# Tuning an antibody Fv against a Cerasibacillus DUF2624 protein

The target is a DUF2624 domain-containing protein from Cerasibacillus, or possibly one domain of it. The antibody's site on it is mostly helical.

Target sequence: MSEFLMELIKRRIKLITTEEILSYSKQYGFSISRPEAVAIMNYLKTTPIEALQSKKSLISNLEKLTTVATAKKAEKLLNQLIKTYGLDYLFKD

Starting Fv: VH: EVQLVQSGPELKKPGASVKVSCKASGYNISLMPINWVRQAPGQGLEWMGWIRAWVDYTTYADDFKGRFVFSLDTSVSTAYLQISSLKAEDTAVYYCERRGIGSNWGQGTLVTVSS VL: DIQVTQSPSSLSASVGDRVTITCITSTDSNDDLNWYQQKPGKVPKLLISGTDDLQPGVPSRFSGSGSGTDFTLTISSLQPEDVATYYCLQHYKGRFTFGQGTKVEIK

Backbone model:
């Protein structure tokens, strides 16, 4: 069950593009640069899914790849999206 | 502005099929889950299941496994509910609902199944 | 598997009364519990998400509380426009369950 959903998430992440990240950021009200979007894409593609199951880790890395202000705004949105997608039980924290 | 506009009422005979549409506007339909909810006349709300399109994952509530099929056509921003082998007990209003930031419901589609 | 029980099934109260509706769940998770209002002939409307988060445009007389398996919707001073059926909705591991509803009427 959760193993199957995690596999689907892994596959979707491997297909993510810089253009998709820019498009999603605009749709959710973020202002990120193309270099930042490339860095986020590379982070998502090279990070084991188990590490992506930590909200703290996601936000900490987003802060390093962008700004403190962007990471703070994204933390609120991340929590909303996790609830929207029913994914809370997949996260360690 | 987010809107979900559903197809009009249907009158069907037992054994037929119906396909209810739910056209989304004002957001990218593939980014937010679409729920389907049933309400039989004079009864409460029943969650039928949802599509999480971003990960291509559909979940059906136990009572809705089988004759009920959800699908999504992102090219026309439309979600569908298909019900096969219609029974009289399928008579109900069927709602689509976008779960997420804000709550948006379609106006409902009455499906009446009678001989 | 998952059961969500609302009480009472119906109630009749006077304008200005405090109204309390209870939702009890069979799982001991304190996951998302939402409250919905459905006025006669209308589509449902989200009032409260995440147990106690009042949605924009919802009057402040509505509030939610609870934790674990016991959740409450409160209307501090019932108004005529609050005549409706109220539903709770619990999320548990990618599945949702509505309570059976509470019909609220004015005496």
């Amino acid at each position: 069950m959760s193993e199957f959903l995690m596999e689907l998430i892994k596959r979707r992440i491997k297909l993510i593009t810089t253009e998709e990240i820019l498009s999603y950021s605009k749709q959710y009200g973020f202002s990120i640069s193309r270099p930042e979007a490339v860095a986020i894409m590379n982070y998502l593609k090279t990070t084991p899914i188990e590490a992506l199951q930590s909200k703290k880790s996601l936000i900490s890395n987003l802060e390093k790849l962008t700004t403190v202000a962007t990471a703070k705004k994204a933390e609120k949105l991340l929590n909303q999206l996790i609830k929207t997608y029913g994914l809370d039980y997949l996260f360690k924290d | 502005e987010v809107q979900l506009v559903q197809s009009g009422p249907e009158l069907k005979k037992p054994g037929a099929s119906v396909k209810v549409s739910c056209k989304a506007s004002g957001y990218n339909i593939s980014l937010m889950p679409i729920n389907w909810v049933r309400q039989a006349p004079g009864q409460g709300l029943e969650w039928m299941g949802w599509i999480r399109a971003w990960v291509d994952y559909t979940t059906y509530a136990d009572d809705f496994k089988g004759r009920f099929v959800f699908s999504l056509d992102t090219s026309v921003s439309t979600a569908y509910l298909q019900i096969s082998s219609l029974k009289a007990e399928d008579t109900a209003v069927y709602y689509c609902e976008r779960r997420g930031i804000g709550s948006n419901w379609g106006q409902g589609t009455l499906v009446t199944v009678s001989s | 598997d998952i059961q969500v029980t609302q009480s009472p099934s119906s109630l009749s109260a006077s304008v200005g009364d405090r109204v309390t509706i209870t939702c009890i769940t069979s799982t001991d998770s304190n996951d998302d519990l939402n409250w919905y209002q459905q006025k006669p002939g209308k589509v449902p409307k989200l009032l409260i998400s995440g147990t106690d988060d009042l949605q924009p445009g919802v009057p402040s007389r509505f509030s939610g509380s609870g934790s674990g398996t016991d959740f409450t919707l409160t209307i501090s001073s019932l108004q005529p426009e609050d005549v409706a059926t109220y539903y709770c909705l619990q999320h548990y591991k990618g599945r949702f369950t509505f309570g059976q509803g509470t019909k609220v009427e004015i005496k």

Antibody residues carry H: for the heavy chain or L: for the light chain, numbered sequentially along each; target residues have no prefix. Initially, CDR-H1 lies against Y24, Q27 and Y28, CDR-H2 covers F4, L5, L8, I9 and R12, and both chains meet the stretch from K83 to Y89. All structures here are computed, so every effect on binding is a prediction rather than a measurement. Each variant is compared with its parent, the best design so far.

## H:I101V and L:D31N

What follows from shortening a CDR-H3 side chain and neutralizing one in CDR-L1?

Predicted binding is improved, and both swaps are kept. H:I101 only grazes L77, Q80 and T84, whereas valine settles against Y28 and Q80. Neither L:D31 nor L:N31 has a steady target contact, so valine is the likelier cause, though it is not tested alone.

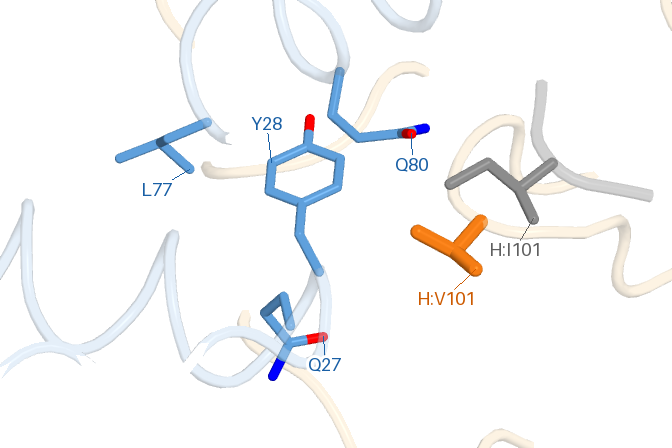
H:I101V near Y28, L77 and Q80, with the old side chain gray, the new one orange and target residues blue. These views use one predicted model apiece and draw its polar contacts as dashes; the text counts only contacts that most of the models share.

## H:L31F, H:R52F and L:H91I

How do hydrophobic replacements in CDR-H1, CDR-H2 and CDR-L3 fare?

The variant scores above the parent and replaces it. H:F31 keeps Y24 but gives up leucine's contact with E20 and backbone hydrogen bond to Y85. H:F52 loses arginine's hold on Y85, while L:I91 meets T84 and Y85 instead of G86. The pose shifts, bringing H:V55 against R12 and H:R99 onto T84 and Y85, so the benefit may lie in the overall fit.

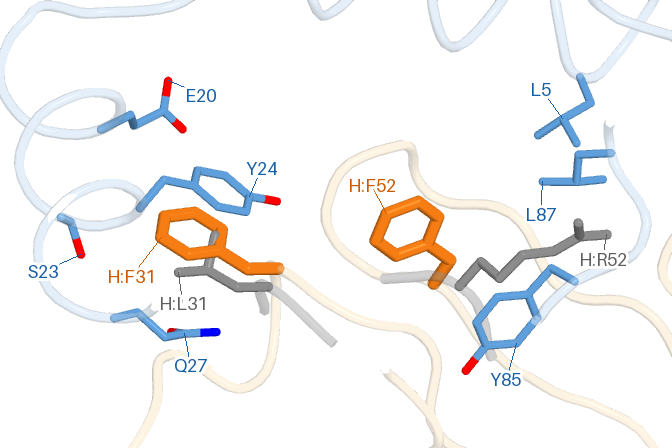
H:L31F and H:R52F, with target residues including E20, Y24 and Y85.

## H:W54E and L:K93T

What happens with glutamate in CDR-H2 and threonine in CDR-L3?

Predicted binding is greatly reduced, and the parent stays. H:W54 lies along R12 and hydrogen-bonds to it through its backbone; L:K93 touches Y89 and shares a backbone bond with G86. The variant cannot be placed reliably. Glutamate could pair with arginine in principle, but perhaps cannot replace tryptophan's broad face.

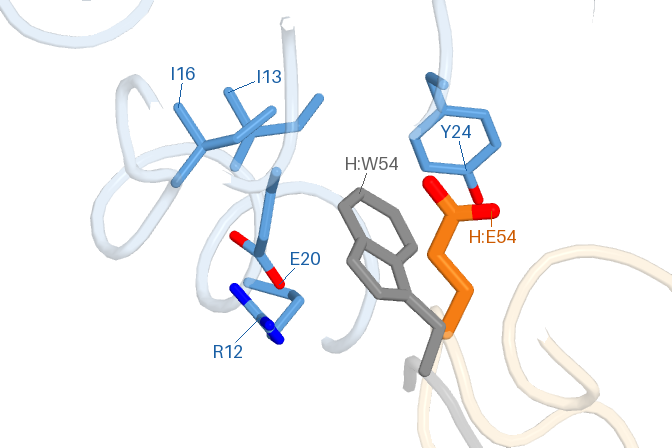
H:W54E laid onto the parent's pose, beside R12, I13, E20 and Y24.

## H:V55E, H:G100F and L:F96Y

What do an added charge, ring and hydroxyl do together?

They are predicted to be very damaging, leaving no dependable pose. In the parent, H:V55 nestles among L8, I9 and R12, the H:G100 backbone bonds to T84, and L:F96 touches Y85. Burying a charge or crowding CDR-H3 could each be responsible.

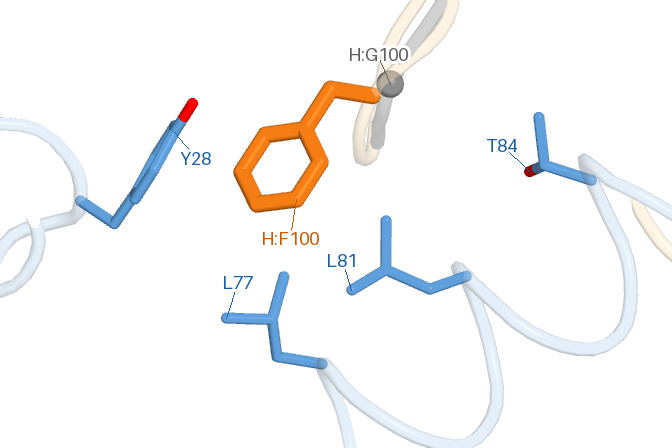
H:G100F among Y28, L77, L81 and T84.

## H:F31M and L:N31Y

Does it matter if CDR-H1 loses a ring while CDR-L1 gains one?

The modelled interaction gets weaker. Methionine adds E20 and S23 to phenylalanine's contact with Y24, plus a backbone bond to Y24. However, L:Y31 loses asparagine's faint touch on K83, and the bond between L:K93 and G86 disappears. Extra contacts in one loop need not improve the whole.

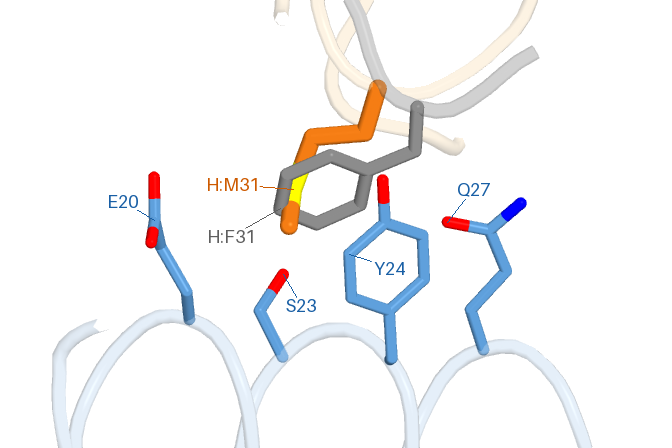
H:F31M beside E20, S23, Y24 and Q27.

## H:V101I and L:G94L

What comes of adding aliphatic bulk to both CDR3 loops?

This variant scores far below the parent. Valine skims L77, Q80 and L81, while isoleucine presses on Y28 and L77. L:L94 keeps glycine's backbone bond with Y85 and adds packing against L5, Y85 and L87. These contacts do not explain the drop; strain from replacing glycine is one possibility.

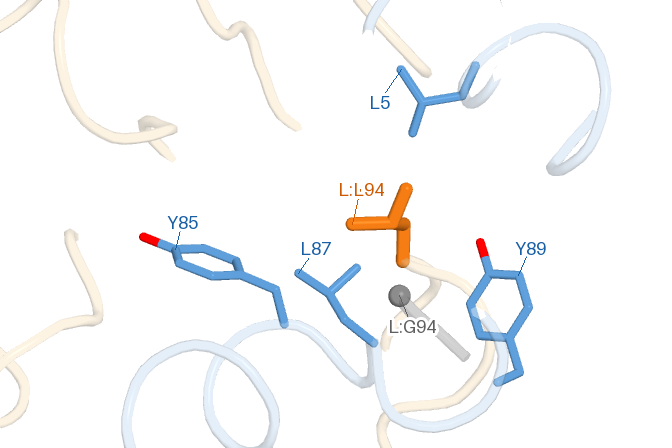
L:G94L near L5, Y85, L87 and Y89.

## H:F31P

How does a rigid proline sit in CDR-H1?

Predicted binding is essentially unchanged, and the parent is retained. Proline rests on Y24 as phenylalanine does, suggesting that an aromatic ring is unnecessary here. New hydrogen bonds from H:P33 to Y85 and H:W54 to Y24 may offset the one lost between H:G100 and T84.

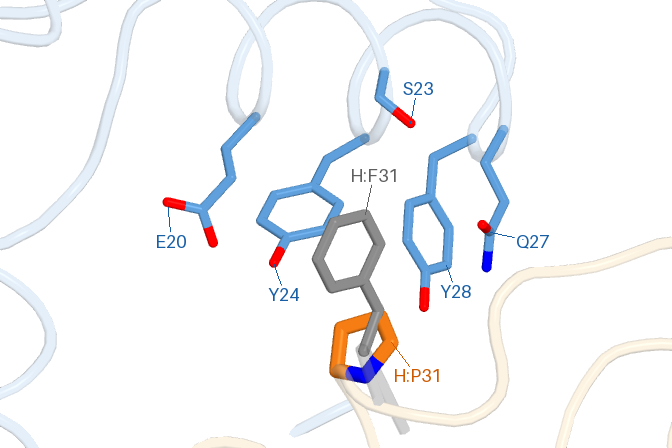
H:F31P with S23, Y24, Q27 and Y28.

## H:F31L and L:N30W

What if leucine returns to CDR-H1 alongside a tryptophan in CDR-L1?

The pair is predicted to be tolerated, scoring about level with the parent, and is not kept. Leucine reaches E20 and S23 as well as Y24, while tryptophan, like asparagine, merely brushes K83 and D88. Heavy-chain gains at I13, Y28 and Q80 may balance L:K93 letting go of G86 and Y89.

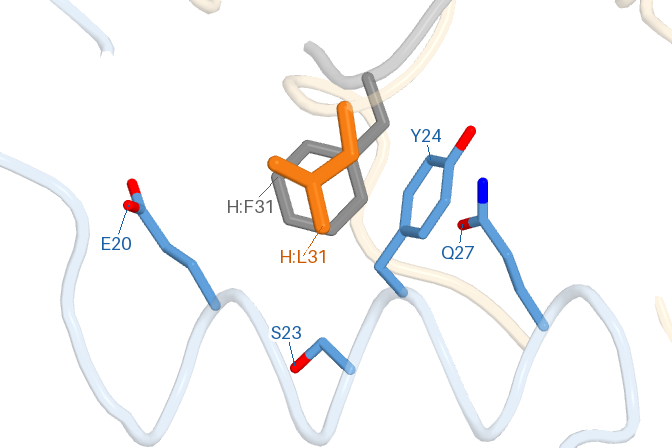
H:F31L next to E20, S23, Y24 and Q27.

## H:N28S, H:D56Y and L:F96Y

What is the effect of hydroxyl-bearing replacements in CDR-H1, CDR-H2 and CDR-L3?

Predicted binding is reduced. Serine loses the backbone bond from H:N28 to Q27, and H:Y56 loses aspartate's marginal contact with L8. L:Y96 trades packing against Y85 for a hydrogen bond to the T84 backbone. That may be a poor exchange, but the three effects cannot be separated.

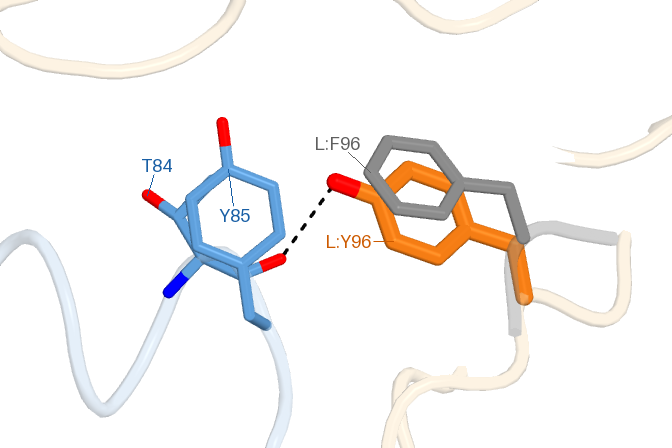
L:F96Y beside T84 and Y85.

## H:M32V and H:W54E

How does the CDR-H2 glutamate behave when paired with a shorter CDR-H1 residue?

The modelled interaction gets much weaker, with no trustworthy pose. The parent sets H:M32 against L81 and H:W54 against R12. H:W54E now accompanies a large loss with two different partners, which casts suspicion on removing the tryptophan.

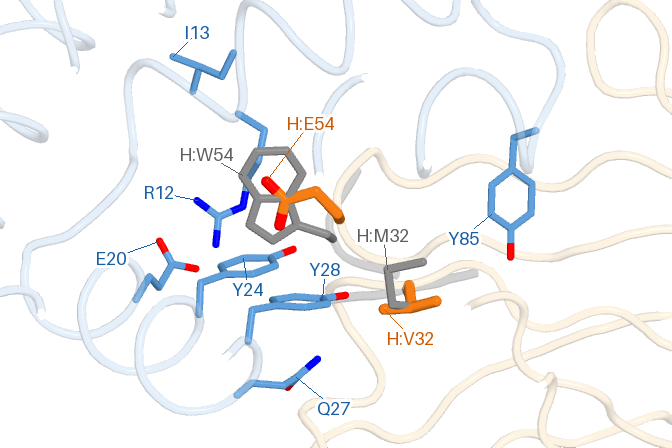
H:W54E and H:M32V laid onto the parent's pose, near R12, Y24, Y28 and Y85.

## H:W54K, H:R99Q and L:D32E

What about lysine at that position, with a neutral CDR-H3 replacement and a longer CDR-L1 acid?

The variant scores far below the parent, and its placement is uncertain. The swaps alter residues that engage R12 (H:W54), T84 and Y85 (H:R99), and K83 (L:D32). Lysine might repel R12, but lost aromatic packing would better account for trouble with both charges.

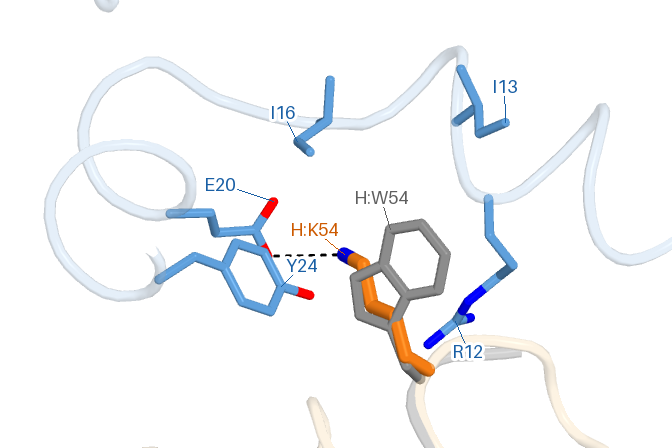
H:W54K near R12, I13, I16, E20 and Y24.

## L:D32Y and L:I91W

How does the light chain respond to two large aromatics?

They are predicted to be highly damaging, and no reliable complex emerges. In the parent, L:D32 lies against the oppositely charged K83, and L:I91 fits against T84 and Y85. The rings may be too bulky for this stretch.

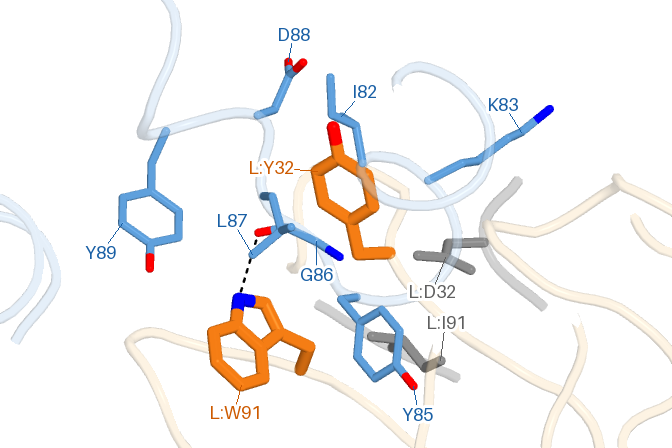
L:I91W and L:D32Y, with target residues including K83, Y85 and G86.

## H:Y57M and H:V101I

What results from a CDR-H2 methionine combined with the CDR-H3 isoleucine?

Predicted binding is sharply reduced. H:Y57 spans M1, F4, L5 and L8, whereas methionine meets Y89 in a shifted pose. Isoleucine makes firmer contacts than valine, at Y28, L77 and Q80, but H:V55 leaves R12, and H:R99 and H:G100 lose contacts with T84. The tyrosine may help hold the orientation, although neither swap is isolated.

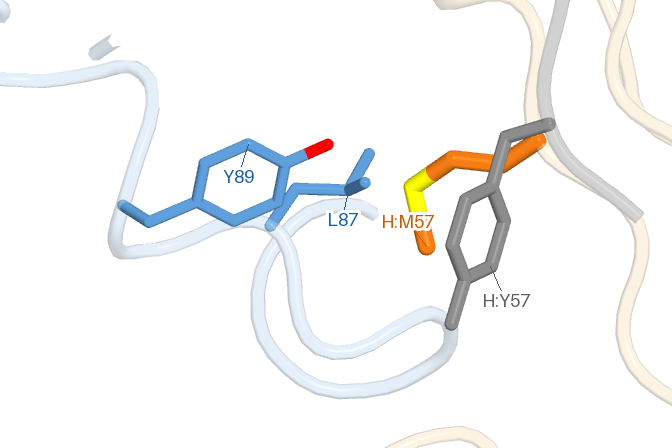
H:Y57M near L87 and Y89, with the old binder laid onto the new pose.

## H:M32E

What does replacing a CDR-H1 methionine with an acid do?

The modelled interaction gets much stronger, and this variant becomes the parent. Methionine touches L81; glutamate instead lies against Y28 and hydrogen-bonds to it, plausibly because a carboxylate is a good acceptor for a tyrosine hydroxyl. Bonds also form from H:N35 to Y85 and H:W54 to Y24, while H:G100 loses its bond to T84. The credit belongs to this one swap, though part of its effect may be indirect.

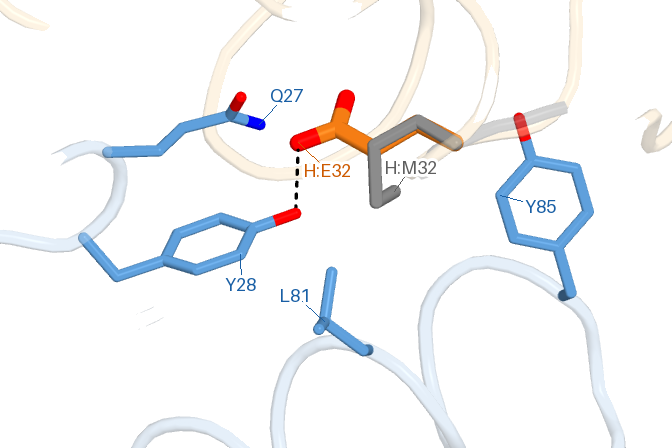
H:M32E among Q27, Y28, L81 and Y85.

## H:R99Y and L:I91A

Where do a CDR-H3 tyrosine and a CDR-L3 alanine leave the design?

It scores below the new parent. Tyrosine preserves arginine's contact with T84 and backbone bond to Y85, while alanine keeps Y85 but no longer reaches T84. H:W50 also moves from Y85 to L5. Looser packing around T84 and Y85 may outweigh the new contacts H:V101 makes with L77 and Q80.

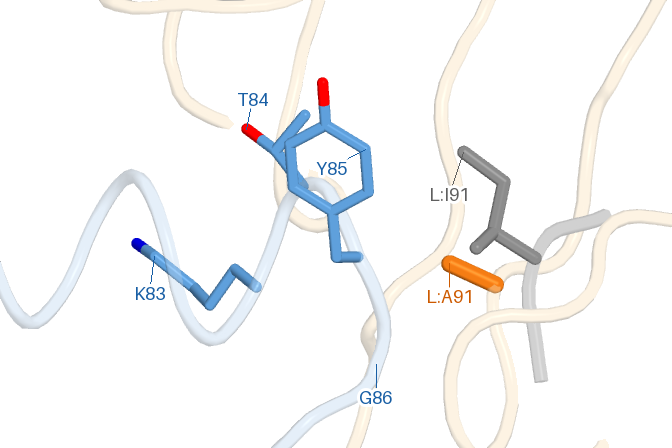
L:I91A beside K83, T84, Y85 and G86.

## H:F31P and L:F96L

How does the CDR-H1 proline fare in this parent, together with a CDR-L3 leucine?

The combination is predicted to be advantageous and is carried forward. Proline keeps Y24 but drops S23 and Q27, and leucine gives up the contact of L:F96 with Y85. Meanwhile, H:R99 gains a hydrogen bond to the T84 backbone and leans on Y85. Smaller side chains may let CDR-H3 settle. Proline's earlier neutral result comes from a different parent, so it cannot assign the credit to leucine.

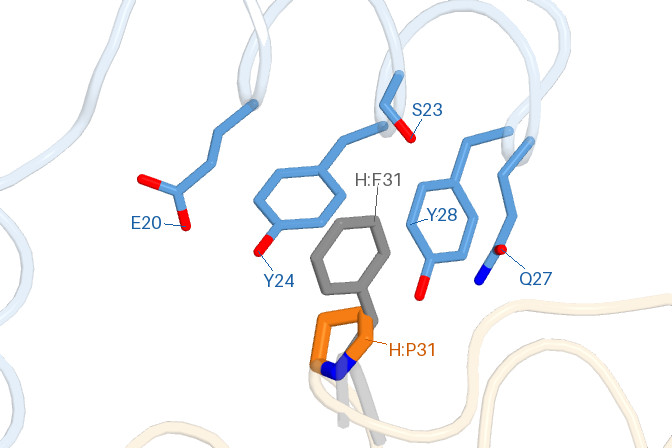
H:F31P near E20, S23, Y24, Q27 and Y28.

## H:Y27N

What happens when a CDR-H1 tyrosine becomes a small amide?

Predicted binding is greatly reduced. H:Y27 rests against the target's Q27, which asparagine scarcely reaches. H:N35 and H:W50 also lose their contacts with Y85, and H:W54 leaves I13. New backbone bonds to T84 and G86 do not compensate, and the spread of losses suggests that the ring supports the wider interface.

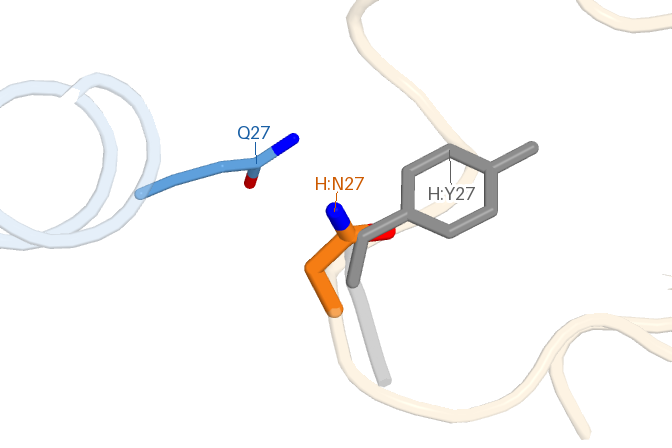
H:Y27N beside the target's Q27.

## H:V55D and L:D32E

What do an aspartate in CDR-H2 and a glutamate in CDR-L1 bring?

The variant scores far below the parent and has no convincing pose. In the parent, H:V55 contacts L8, I9 and R12, and L:D32 contacts K83. As with H:V55E, an acid beside hydrophobic L8 and I9 may be costly despite the nearby arginine. Yet L:D32E also appears in an earlier large loss and could share the blame.

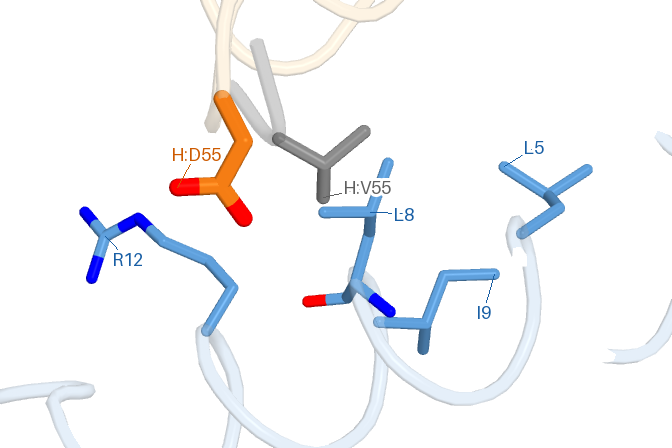
H:V55D among L5, L8, I9 and R12.

## The resulting design

The best design carries H:L31P, H:M32E, H:R52F, H:I101V, L:D31N, L:H91I and L:F96L. It scores far above the start, and its interface is predicted with confidence.

Final Fv: VH: EVQLVQSGPELKKPGASVKVSCKASGYNISPEPINWVRQAPGQGLEWMGWIFAWVDYTTYADDFKGRFVFSLDTSVSTAYLQISSLKAEDTAVYYCERRGVGSNWGQGTLVTVSS VL: DIQVTQSPSSLSASVGDRVTITCITSTDSNNDLNWYQQKPGKVPKLLISGTDDLQPGVPSRFSGSGSGTDFTLTISSLQPEDVATYYCLQIYKGRLTFGQGTKVEIK

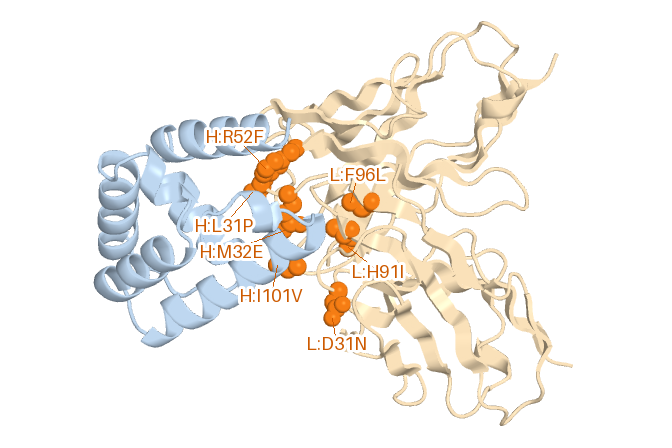
The final complex, with the target pale blue, the binder pale orange and side chains that differ from the start as orange spheres.

## What this target wants from a binder

The clearest evidence comes from single swaps: the predictions favor glutamate at H:32, hydrogen-bonded to Y28, and tyrosine at H:27, against Q27. Position H:31 is more permissive, covering Y24 with proline, phenylalanine or leucine.

Combined swaps suggest that the helix bearing F4 to I13 prefers aromatic and nonpolar partners: H:W54 at R12 and I13, H:V55 and H:F52 at I9, and H:Y57 across F4, L5 and L8. In the favored model, Y85 is enclosed by H:P33, H:W50, H:R99 and the medium-sized L:I91, with hydrogen bonds from H:N35 and the L:G94 backbone. The short acid L:D32 meets K83, and L:K93 holds G86 and Y89.

The predictions disfavor designs with charges at H:54 or H:55, no ring at H:57, isoleucine at H:101, tyrosine at L:96, or extra bulk at H:100, L:32, L:91 or L:94. None of these is tested alone, so each is a caution rather than a rule.